Target, an HxlR-family transcriptional regulator from Burkholderiaceae: MTDAIELAVAPFASSRQSCSMEQYVKVLSGAWTLRIFWVLLGGGACRFAEIARTIGDVSPKVLTSQLRVLERGGFIERRVIRAKTPHVEYKLTERGLAIESVFRAMEKVAEDLFPTTGKAE

Starting binder, a nanobody (VHH): QVQLQESGGGLVQPGGSLRLSCAASGLPTFGYVASWYRQAPGKERELVATTYGNGGDLQYADSVKGRFTISRDNAKNTVSLQMNSLKPEDTAVYYCNLEIFGPSWRSNYWGQGTQVTVSS

Computed backbone of the complex, before any changes:
């Protein structure tokens, strides 16, 4: 049973508090975390539909759940914009922006370990 | 095809100003991160400034804070670097970089560079 169900957040109850690294790993392991991060890093403040459209192939239920995890972790903020037509936007917080260097380091290692196969010569 | 056209480099005296511009065409997606890098002779390429999203989130190398300003115009797909109070140590080839979300997840695009020379 290693492939059929992604190891997306499966709650494992524990009486001890998670250390900071364990908390980061939990957030980073979210199914769409990297793509949400990249969309917001490049797009800035984005509406839900813009995020969903840019990512593609994500259900609203899953996207909502993943955004909620990131918001609770303090990596994104959800803002209600009070304009003529009120709407909601999401953007990276300073904490969210701070993890960019972590993602870039992980990406560098991942390319060494899992080289892209479709790269044309 | 994503293409980057840099302009605005040149020769300037210490204390002077230059404005670099990077025009992007062929962008396949909305979200991109724009940066300026520079490479002085015999040195490694270094990050100078980055603009994220709508241009409200900015990052600068310590050596240029307060003197350089990065900005972007998403309607024209142009990224600019205003360089004030230039010093001889700012002499370098300056490169525009875009990171764009694409078919293989994320791609980097680079301009050919524009020379900035600061000398008396």
């Amino acid at each position: 049973m290693t492939d059929a169900i992604e190891l997306a957040v499966a709650p494992f109850a524990s009486s001890r508090q998670s250390c900071s690294m364990e908390q980061y790993v939990k957030v980073l392991s979210g199914a769409w975390t990297l793509r949400i991060f990249w969309v917001l890093l490049g797009g800035g403040a984005c509406r839900f539909a813009e995020i969903a459209r840019t990512i593609g192939d994500v259900s609203p239920k899953v996207l909502t759940s993943q955004l909620r995890v990131l918001e609770r972790g303090g990596f994104i903020e959800r803002r209600v914009i009070r304009a003529k037509t009120p709407h909601v936007e999401y953007k990276l917080t300073e904490r969210g922006l701070a993890i960019e260097s972590v993602f870039r380091a992980m990406e560098k290692v991942a390319e060494d370990l899992f080289p892209t196969t479709g790269k044309a010569e | 095809q994503v293409q980057l056209q840099e302009s605005g480099g040149g020769l300037v005296q210490p204390g002077g100003s230059l404005r670099l511009s990077c025009a992007a065409s062929g962008l396949p997606t909305f979200g991109y991160v724009a940066s300026w890098y520079r490479q002085a002779p015999g040195k490694e390429r270094e990050l100078v400034a980055t603009t994220y999203g709508n241009g409200g989130d900015l990052q600068y190398a310590d050596s240029v804070k307060g003197r350089f300003t990065i900005s972007r115009d998403n309607a024209k797909n142009t990224v600019s670097l205003q360089m004030n109070s230039l010093k001889p140590e700012d002499t370098a080839v300056y490169y525009c970089n875009l990171e764009i979300f694409g078919p293989s997840w994320r791609s980097n695009y680079w301009g050919q560079g524009t020379q900035v020379t600061v000398s008396s």

The site spans a target helix carrying Leu34, Arg35, Trp38, Val39 and Leu41, the turn at Gly42 and Gly43, and nearby charged residues, including Glu50, Glu100, Arg104 and Glu107. The nanobody's CDR1 and CDR2 loops meet Leu41 and the turn, while CDR3 lies against Trp38 and its neighbors. Residues are numbered sequentially along each chain, not by an antibody scheme. All structures and binding effects here are computed predictions, not measurements.

Each mutant is built on and compared with the working design, the best one so far, which is initially the starting nanobody.

Q: What is the expected binding outcome of G53T?

A: Probably much weaker binding. The binder's Gly53, in CDR2, makes a backbone-to-backbone hydrogen bond with target Leu41. With threonine there, no reliable binding arrangement emerges. Glycine allows close approaches and unusual backbone angles, so a side chain plausibly crowds the target or distorts the loop.

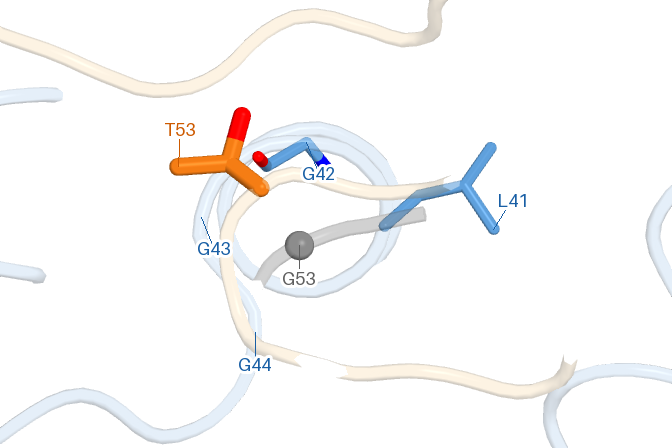
G53T overlaid on the earlier pose near target Leu41 and Gly42, with the old side chain gray, the new one orange and target residues blue. In every panel, a dashed line is a polar contact in that particular model; the discussion ignores those that don't recur across predictions.

Q: How does Y52M/G53L/E99W compare with the working design in affinity?

A: It is predicted to fall far short. The binder gives up Tyr52, which rests on target Leu41 and Leu97 and hydrogen-bonds to Glu100, and CDR3's Glu99, which forms a salt bridge with target Arg104. Neither replacement can repeat that polar bond. The mutant cannot be placed confidently, though losing Gly53 might be enough to explain that.

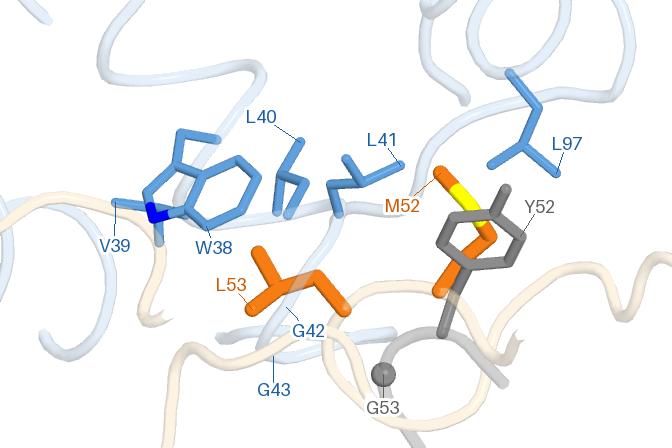
Y52M and G53L overlaid on the earlier pose near target Leu41 and Leu97.

Q: Would G31N/N54R/Q59N make the binder better?

A: Probably, yes, and it becomes the working design. Binder positions 31 and 54 previously only grazed the turn. Now Asn31, in CDR1, hydrogen-bonds to the backbone of target Val39 and Gly43. Arg54, in CDR2, bonds to the backbone of target Gly42 and Gly43 and forms a salt bridge with Glu50. A glycine turn offers exposed backbone, which suits such polar partners. These gains seem to outweigh the loss of binder Tyr32's backbone bond to target Gly42. Binder Asn59 makes no lasting contact.

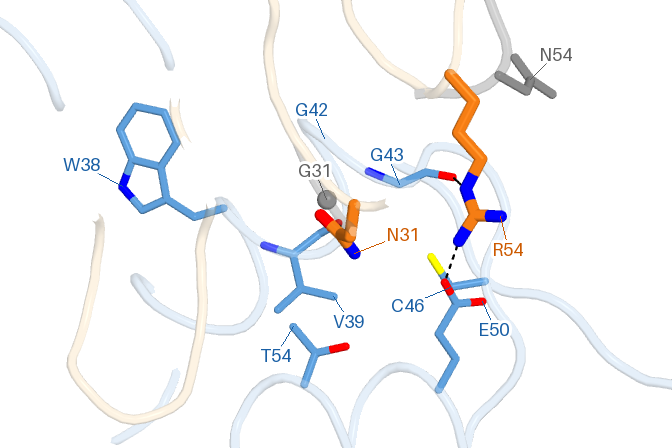
G31N and N54R beside target Val39, Gly42, Gly43 and Glu50.

Q: What is binding expected to do with N31D/F101Y/G102F?

A: Probably weaken sharply, with no dependable pose. Aspartate lacks the amide hydrogens that binder Asn31 can donate to the target backbone. In CDR3, Phe101, which lies against target Arg35, Trp38 and Val39, gains a hydroxyl, and Gly102 gains a bulky ring. Any of these could be responsible.

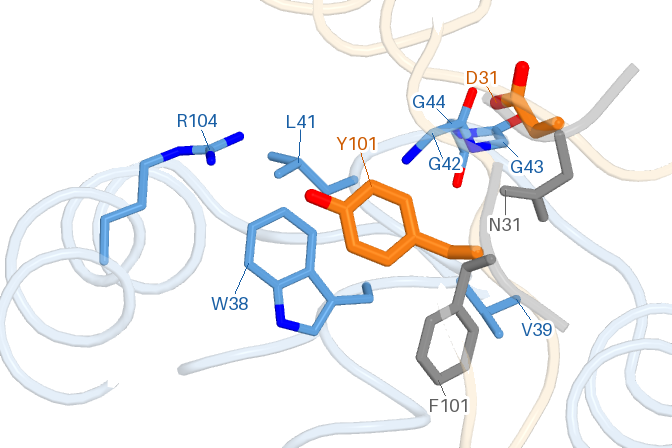
N31D and F101Y overlaid on the earlier pose near target Trp38, Val39 and Gly43.

Q: How does the affinity of N31G/R54N/I100Y compare with the working design's?

A: It falls short in the prediction. Restoring the binder's Gly31 and Asn54 leaves only faint contact from those positions, with no salt bridge to target Glu50. Binder Tyr32 regains its bond to target Gly42, but binder Pro103 loses one to target Arg35. Binder position 100 holds no steady contact either way, so the reversions are the likelier cause.

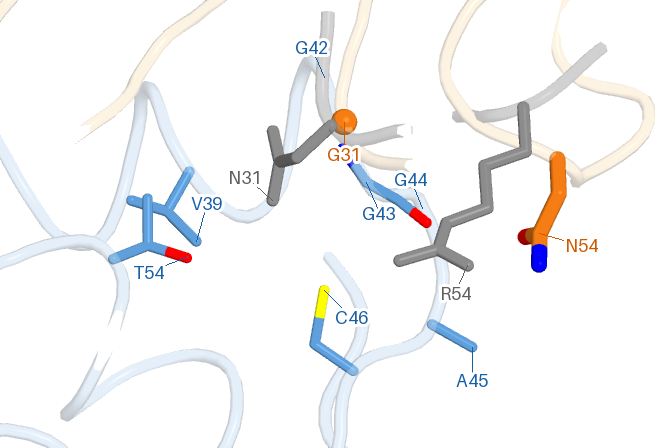
N31G and R54N beside target Val39, Gly42 and Gly43.

Q: Would Y32L/G53R/R106H improve the binder?

A: Probably not; it looks far worse and finds no convincing pose. Binder Tyr32 only skims target Gly42, but the other swaps hit closer contacts. Gly53 takes on a long side chain, and CDR3 loses Arg106, which leans on target Trp38 and pairs with Glu107. Histidine, shorter and mostly neutral, is unlikely to keep that salt bridge.

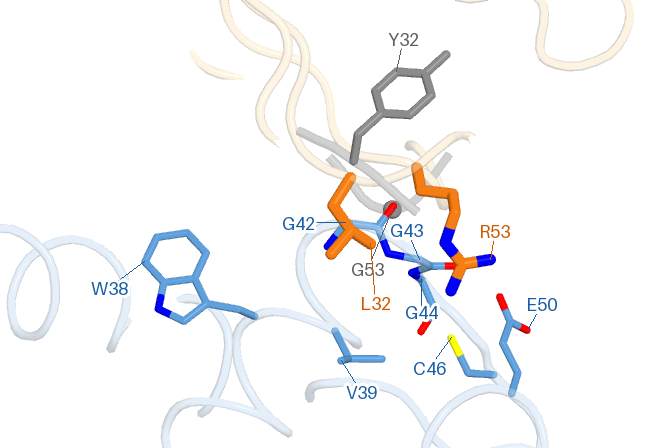
G53R and Y32L overlaid on the earlier pose near target Gly42, Gly43 and Glu50.

Q: What binding outcome is expected from Y32V/V33W/S107N?

A: Probably greatly diminished binding, and the pose is uncertain. Of these binder residues, only CDR1's Val33 sits firmly against the target, at Leu41. Tryptophan may be too large there, although the other swaps could also disturb the loops.

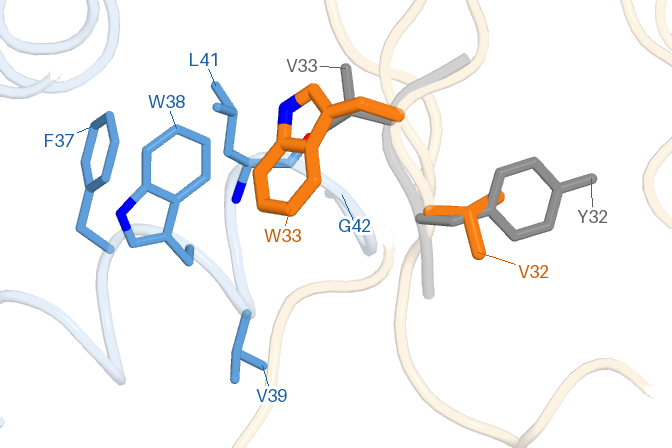
V33W and Y32V overlaid on the earlier pose near target Trp38, Leu41 and Gly42.

Q: Where does Y52N/G53F/S107L stand against the working design in affinity?

A: Far behind, by prediction, with no trustworthy placement. Asparagine cannot match binder Tyr52's reach across target Leu41 to Glu100, and phenylalanine puts a ring where Gly53 meets the target backbone. Binder Ser107 has no regular contact to lose, so suspicion falls on CDR2.

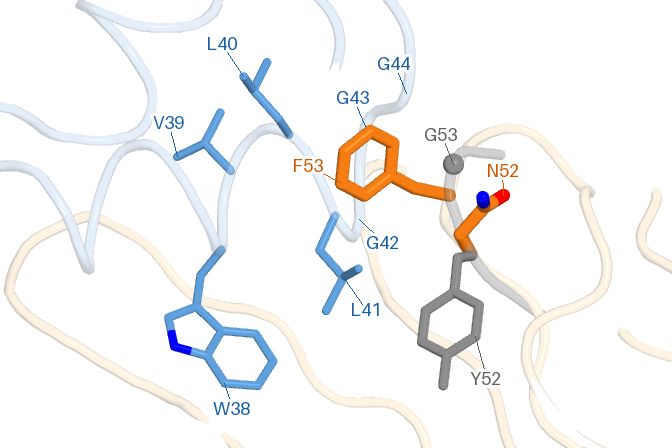
G53F and Y52N overlaid on the earlier pose near target Leu41 and Gly42.

Q: Would N31D/R54D/G102P make a better binder?

A: Probably not; it looks much worse and has no clear pose. The binder trades both side-chain hydrogen-bond donors at the turn for acids, which may be repelled by the target's backbone oxygens and Glu50. Proline at 102 could also bend CDR3 unfavorably.

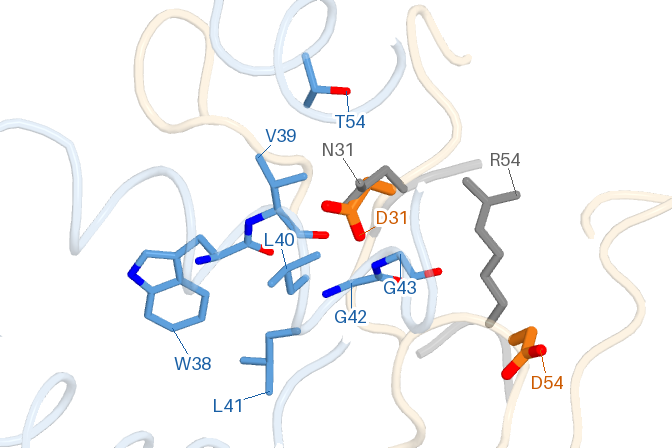
N31D and R54D overlaid on the earlier pose near target Val39, Gly42 and Gly43.

Q: What is the expected effect of F30N on binding?

A: Probably improved binding, and the swap is carried forward. The binder's Phe30, in CDR1, by now only brushes target Gly42, and Asn30 makes no persistent contact. Elsewhere, binder Asp57 settles against target Leu97. The contacts do not clearly explain the gain.

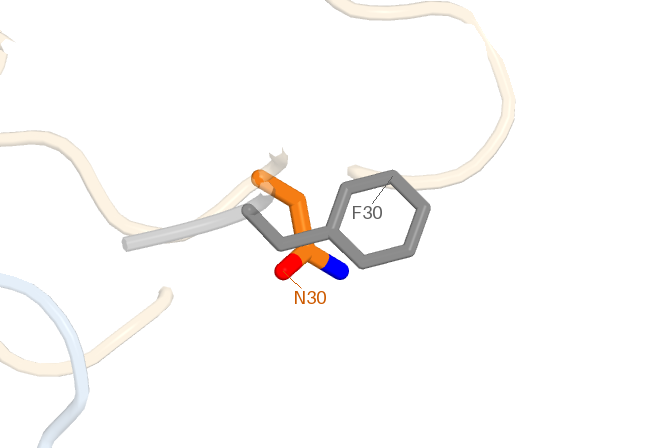
F30N, with no target residue close enough to be drawn.

Q: How does V33L/G53L/G102L compare with the working design in affinity?

A: It is predicted to trail badly and yields no reliable pose. The swaps enlarge binder Val33 and Gly53, both against target Leu41, and Gly102, which lightly touches target Arg35 and Thr54. Crowding is plausible, particularly at 53.

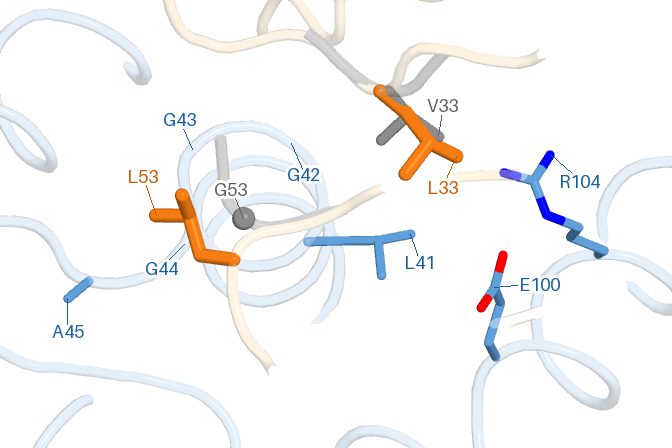
G53L and V33L near target Leu41, Gly42 and Gly43.

Q: Would R54N make the binder better?

A: Probably not; it looks worse. Binder Asn54 keeps the backbone bond to target Gly42 and still rests on Gly43, but loses the hydrogen bond to Gly43 and the salt bridge to Glu50. Binder Asn31 and Asp57 also lose some packing. This lone swap shows that arginine matters here, probably through its reach and charge.

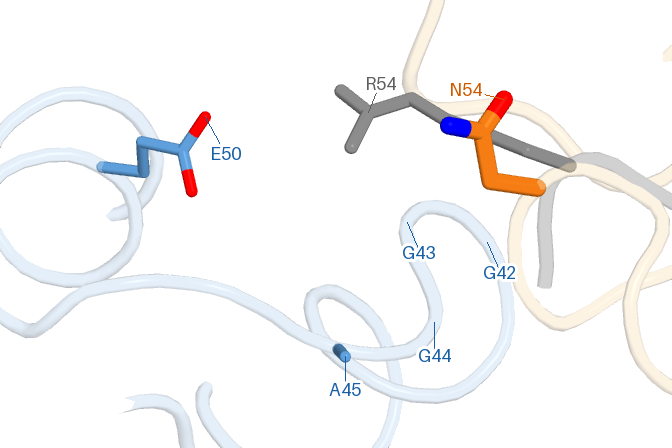
R54N beside target Gly42, Gly43 and Glu50.

Q: What is the expected binding outcome of G53D/F101R/R106K?

A: Probably a steep loss, with no credible pose. Besides replacing binder Gly53, the mutant exchanges Phe101's nonpolar ring for a positive charge near target Arg35. Lysine at 106 keeps the charge that suits target Glu107 but lacks arginine's flat end for lying against Trp38. These effects cannot be separated.

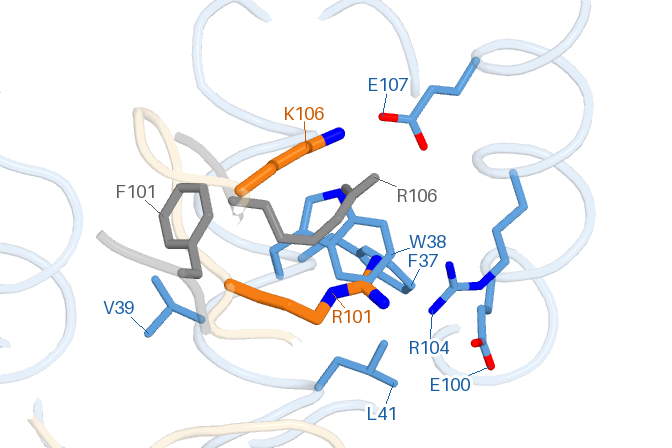
F101R and R106K overlaid on the earlier pose near target Trp38, Arg104 and Glu107.

Q: How does N31Q/E99W/F101Q measure up to the working design in affinity?

A: It is predicted to fall far short, and the binder shifts position. Its Trp99 spreads over target Trp38, Glu100, Phe103, Arg104 and Glu107, hydrogen-bonding to the last, and its Asp57 pairs with target Lys91. However, binder position 99 loses its salt bridge to target Arg104, Gln31 lacks Asn31's backbone bonds, Gln101 misses target Arg35, and binder Trp105 leaves target Leu34 and Arg35. The new contacts apparently cannot make up for the old ones.

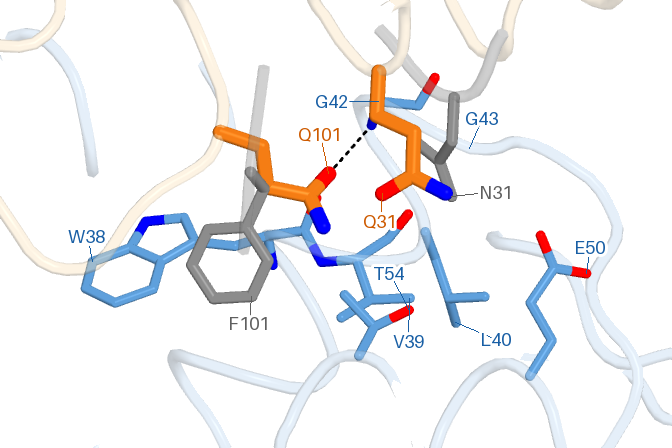
N31Q and F101Q beside target Trp38, Val39 and Gly43.

Q: Would V33I/L58T/F101M improve the binder?

A: Probably, yes, and all these swaps join the working design. Binder Ile33 keeps valine's contact with target Leu41 and extends to Trp38. Met101 covers target Arg35, Trp38 and Val39 as phenylalanine did, with a more flexible chain. Binder position 58 stays out of steady contact, and Asp57 slips off target Leu97. A closer nonpolar fit around Trp38 may explain the gain, but no swap is tested alone.

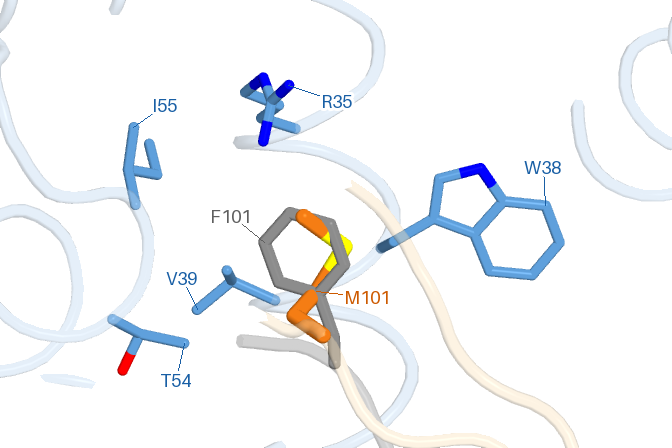
F101M beside target Arg35, Trp38 and Val39.

Q: What is binding expected to do with Y52I/G53L/R54L?

A: Probably drop steeply, leaving no well-defined pose. Nonpolar side chains cannot reproduce the binder's Tyr52 hydrogen bond to target Glu100 or its Arg54 salt bridge to target Glu50. Also gone is Gly53, whose backbone now bonds to both target Leu41 and Gly42.

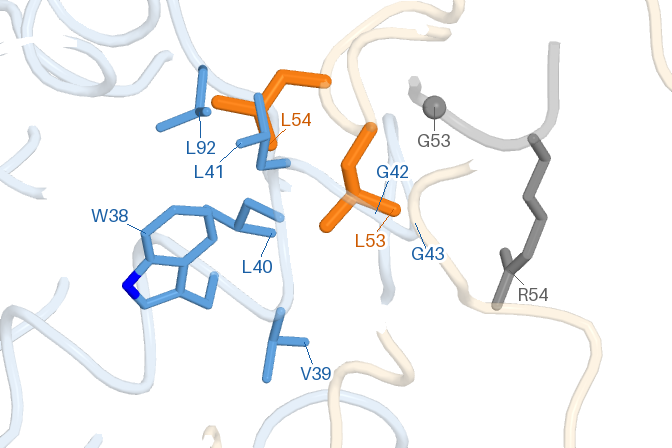
R54L and G53L overlaid on the earlier pose near target Leu41, Gly42 and Gly43.

Q: How does Y52R/R54N/M101Y compare with the working design in affinity?

A: It is predicted to be far weaker. Binder Arg52 gains a salt bridge to target Glu100, and Tyr101 hydrogen-bonds to target Arg35, trading contact with Val39 for Thr54. But binder Asn54 scarcely reaches the turn and misses target Glu50, while binder Gly53 loses its bond to target Leu41. The loosened hold on the turn probably outweighs the additions.

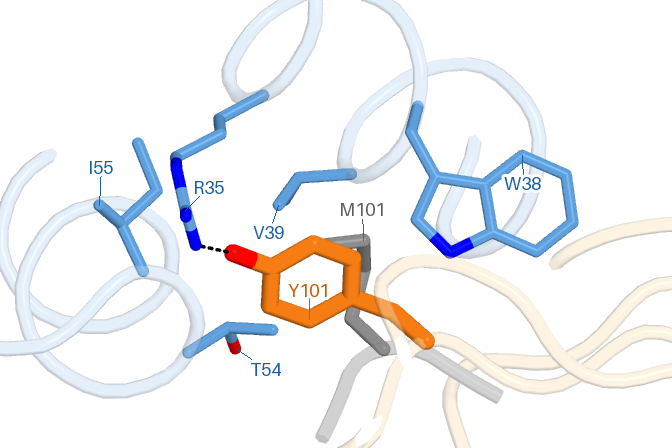
M101Y beside target Arg35, Trp38 and Thr54.

Q: Would G53S/M101E/P103R make the binder better?

A: Probably not; it looks far worse and cannot be placed reliably. Binder Glu101 brings charge to the largely nonpolar patch at target Trp38 and Val39, and Arg103 replaces a proline that grazes target Arg35, risking repulsion. Even serine may be too much at binder position 53, though it is not tested alone.

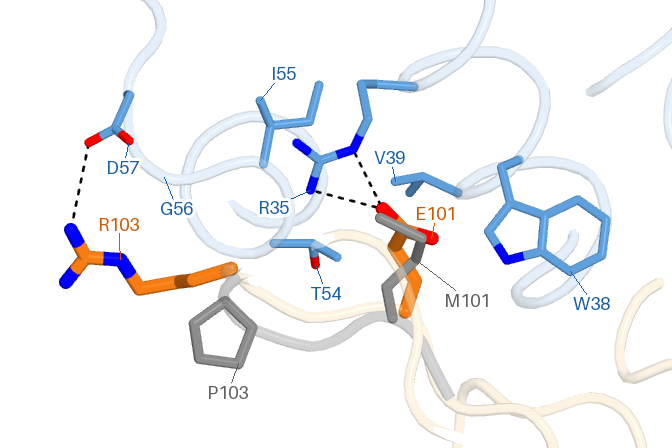
M101E and P103R near target Arg35, Trp38 and Val39.

The best design overall carries F30N/G31N/V33I/N54R/L58T/Q59N/F101M. It is predicted to bind far better than the starting nanobody, with moderate confidence in the modelled interface.

Final sequence: QVQLQESGGGLVQPGGSLRLSCAASGLPTNNYIASWYRQAPGKERELVATTYGRGGDTNYADSVKGRFTISRDNAKNTVSLQMNSLKPEDTAVYYCNLEIMGPSWRSNYWGQGTQVTVSS

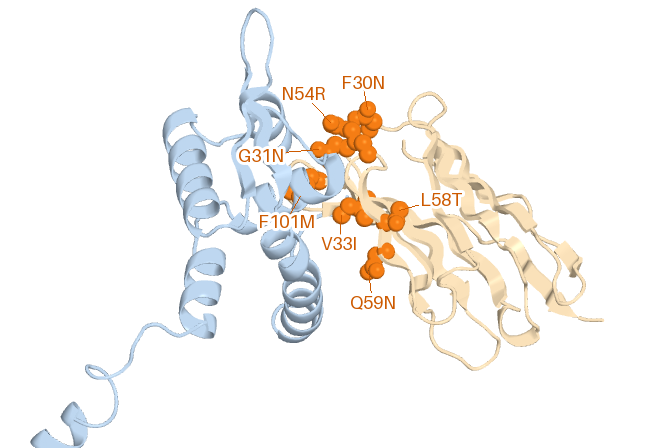
The final complex, with the target pale blue, the binder pale orange and the side chains that differ from the start as orange spheres.

At the target's Leu41 to Gly43 turn, the predictions favor a close, hydrogen-bonded fit. That means glycine at binder position 53, flanked by donors: Asn31 for the target backbone, and Arg54 for both the backbone and Glu50. Binder Tyr52 adds a ring against target Leu41 and a hydroxyl for Glu100.

Around target Trp38, they favor nonpolar side chains of moderate size at binder positions 33 and 101, here isoleucine and methionine, with binder Trp105 covering target Leu34, Arg35 and Trp38. Complementary charges complete the interface: binder Glu99 for target Arg104, and binder Arg106 for target Glu107.

Above all, the predictions argue against replacing binder Gly53, and next against trading Arg54 for asparagine. Acids at binder positions 31 and 54, tryptophan at 33 or 99, polar or charged residues at 101 and replacements for Gly102 also accompany large predicted losses, but only in combination with other swaps, so those warnings are less certain.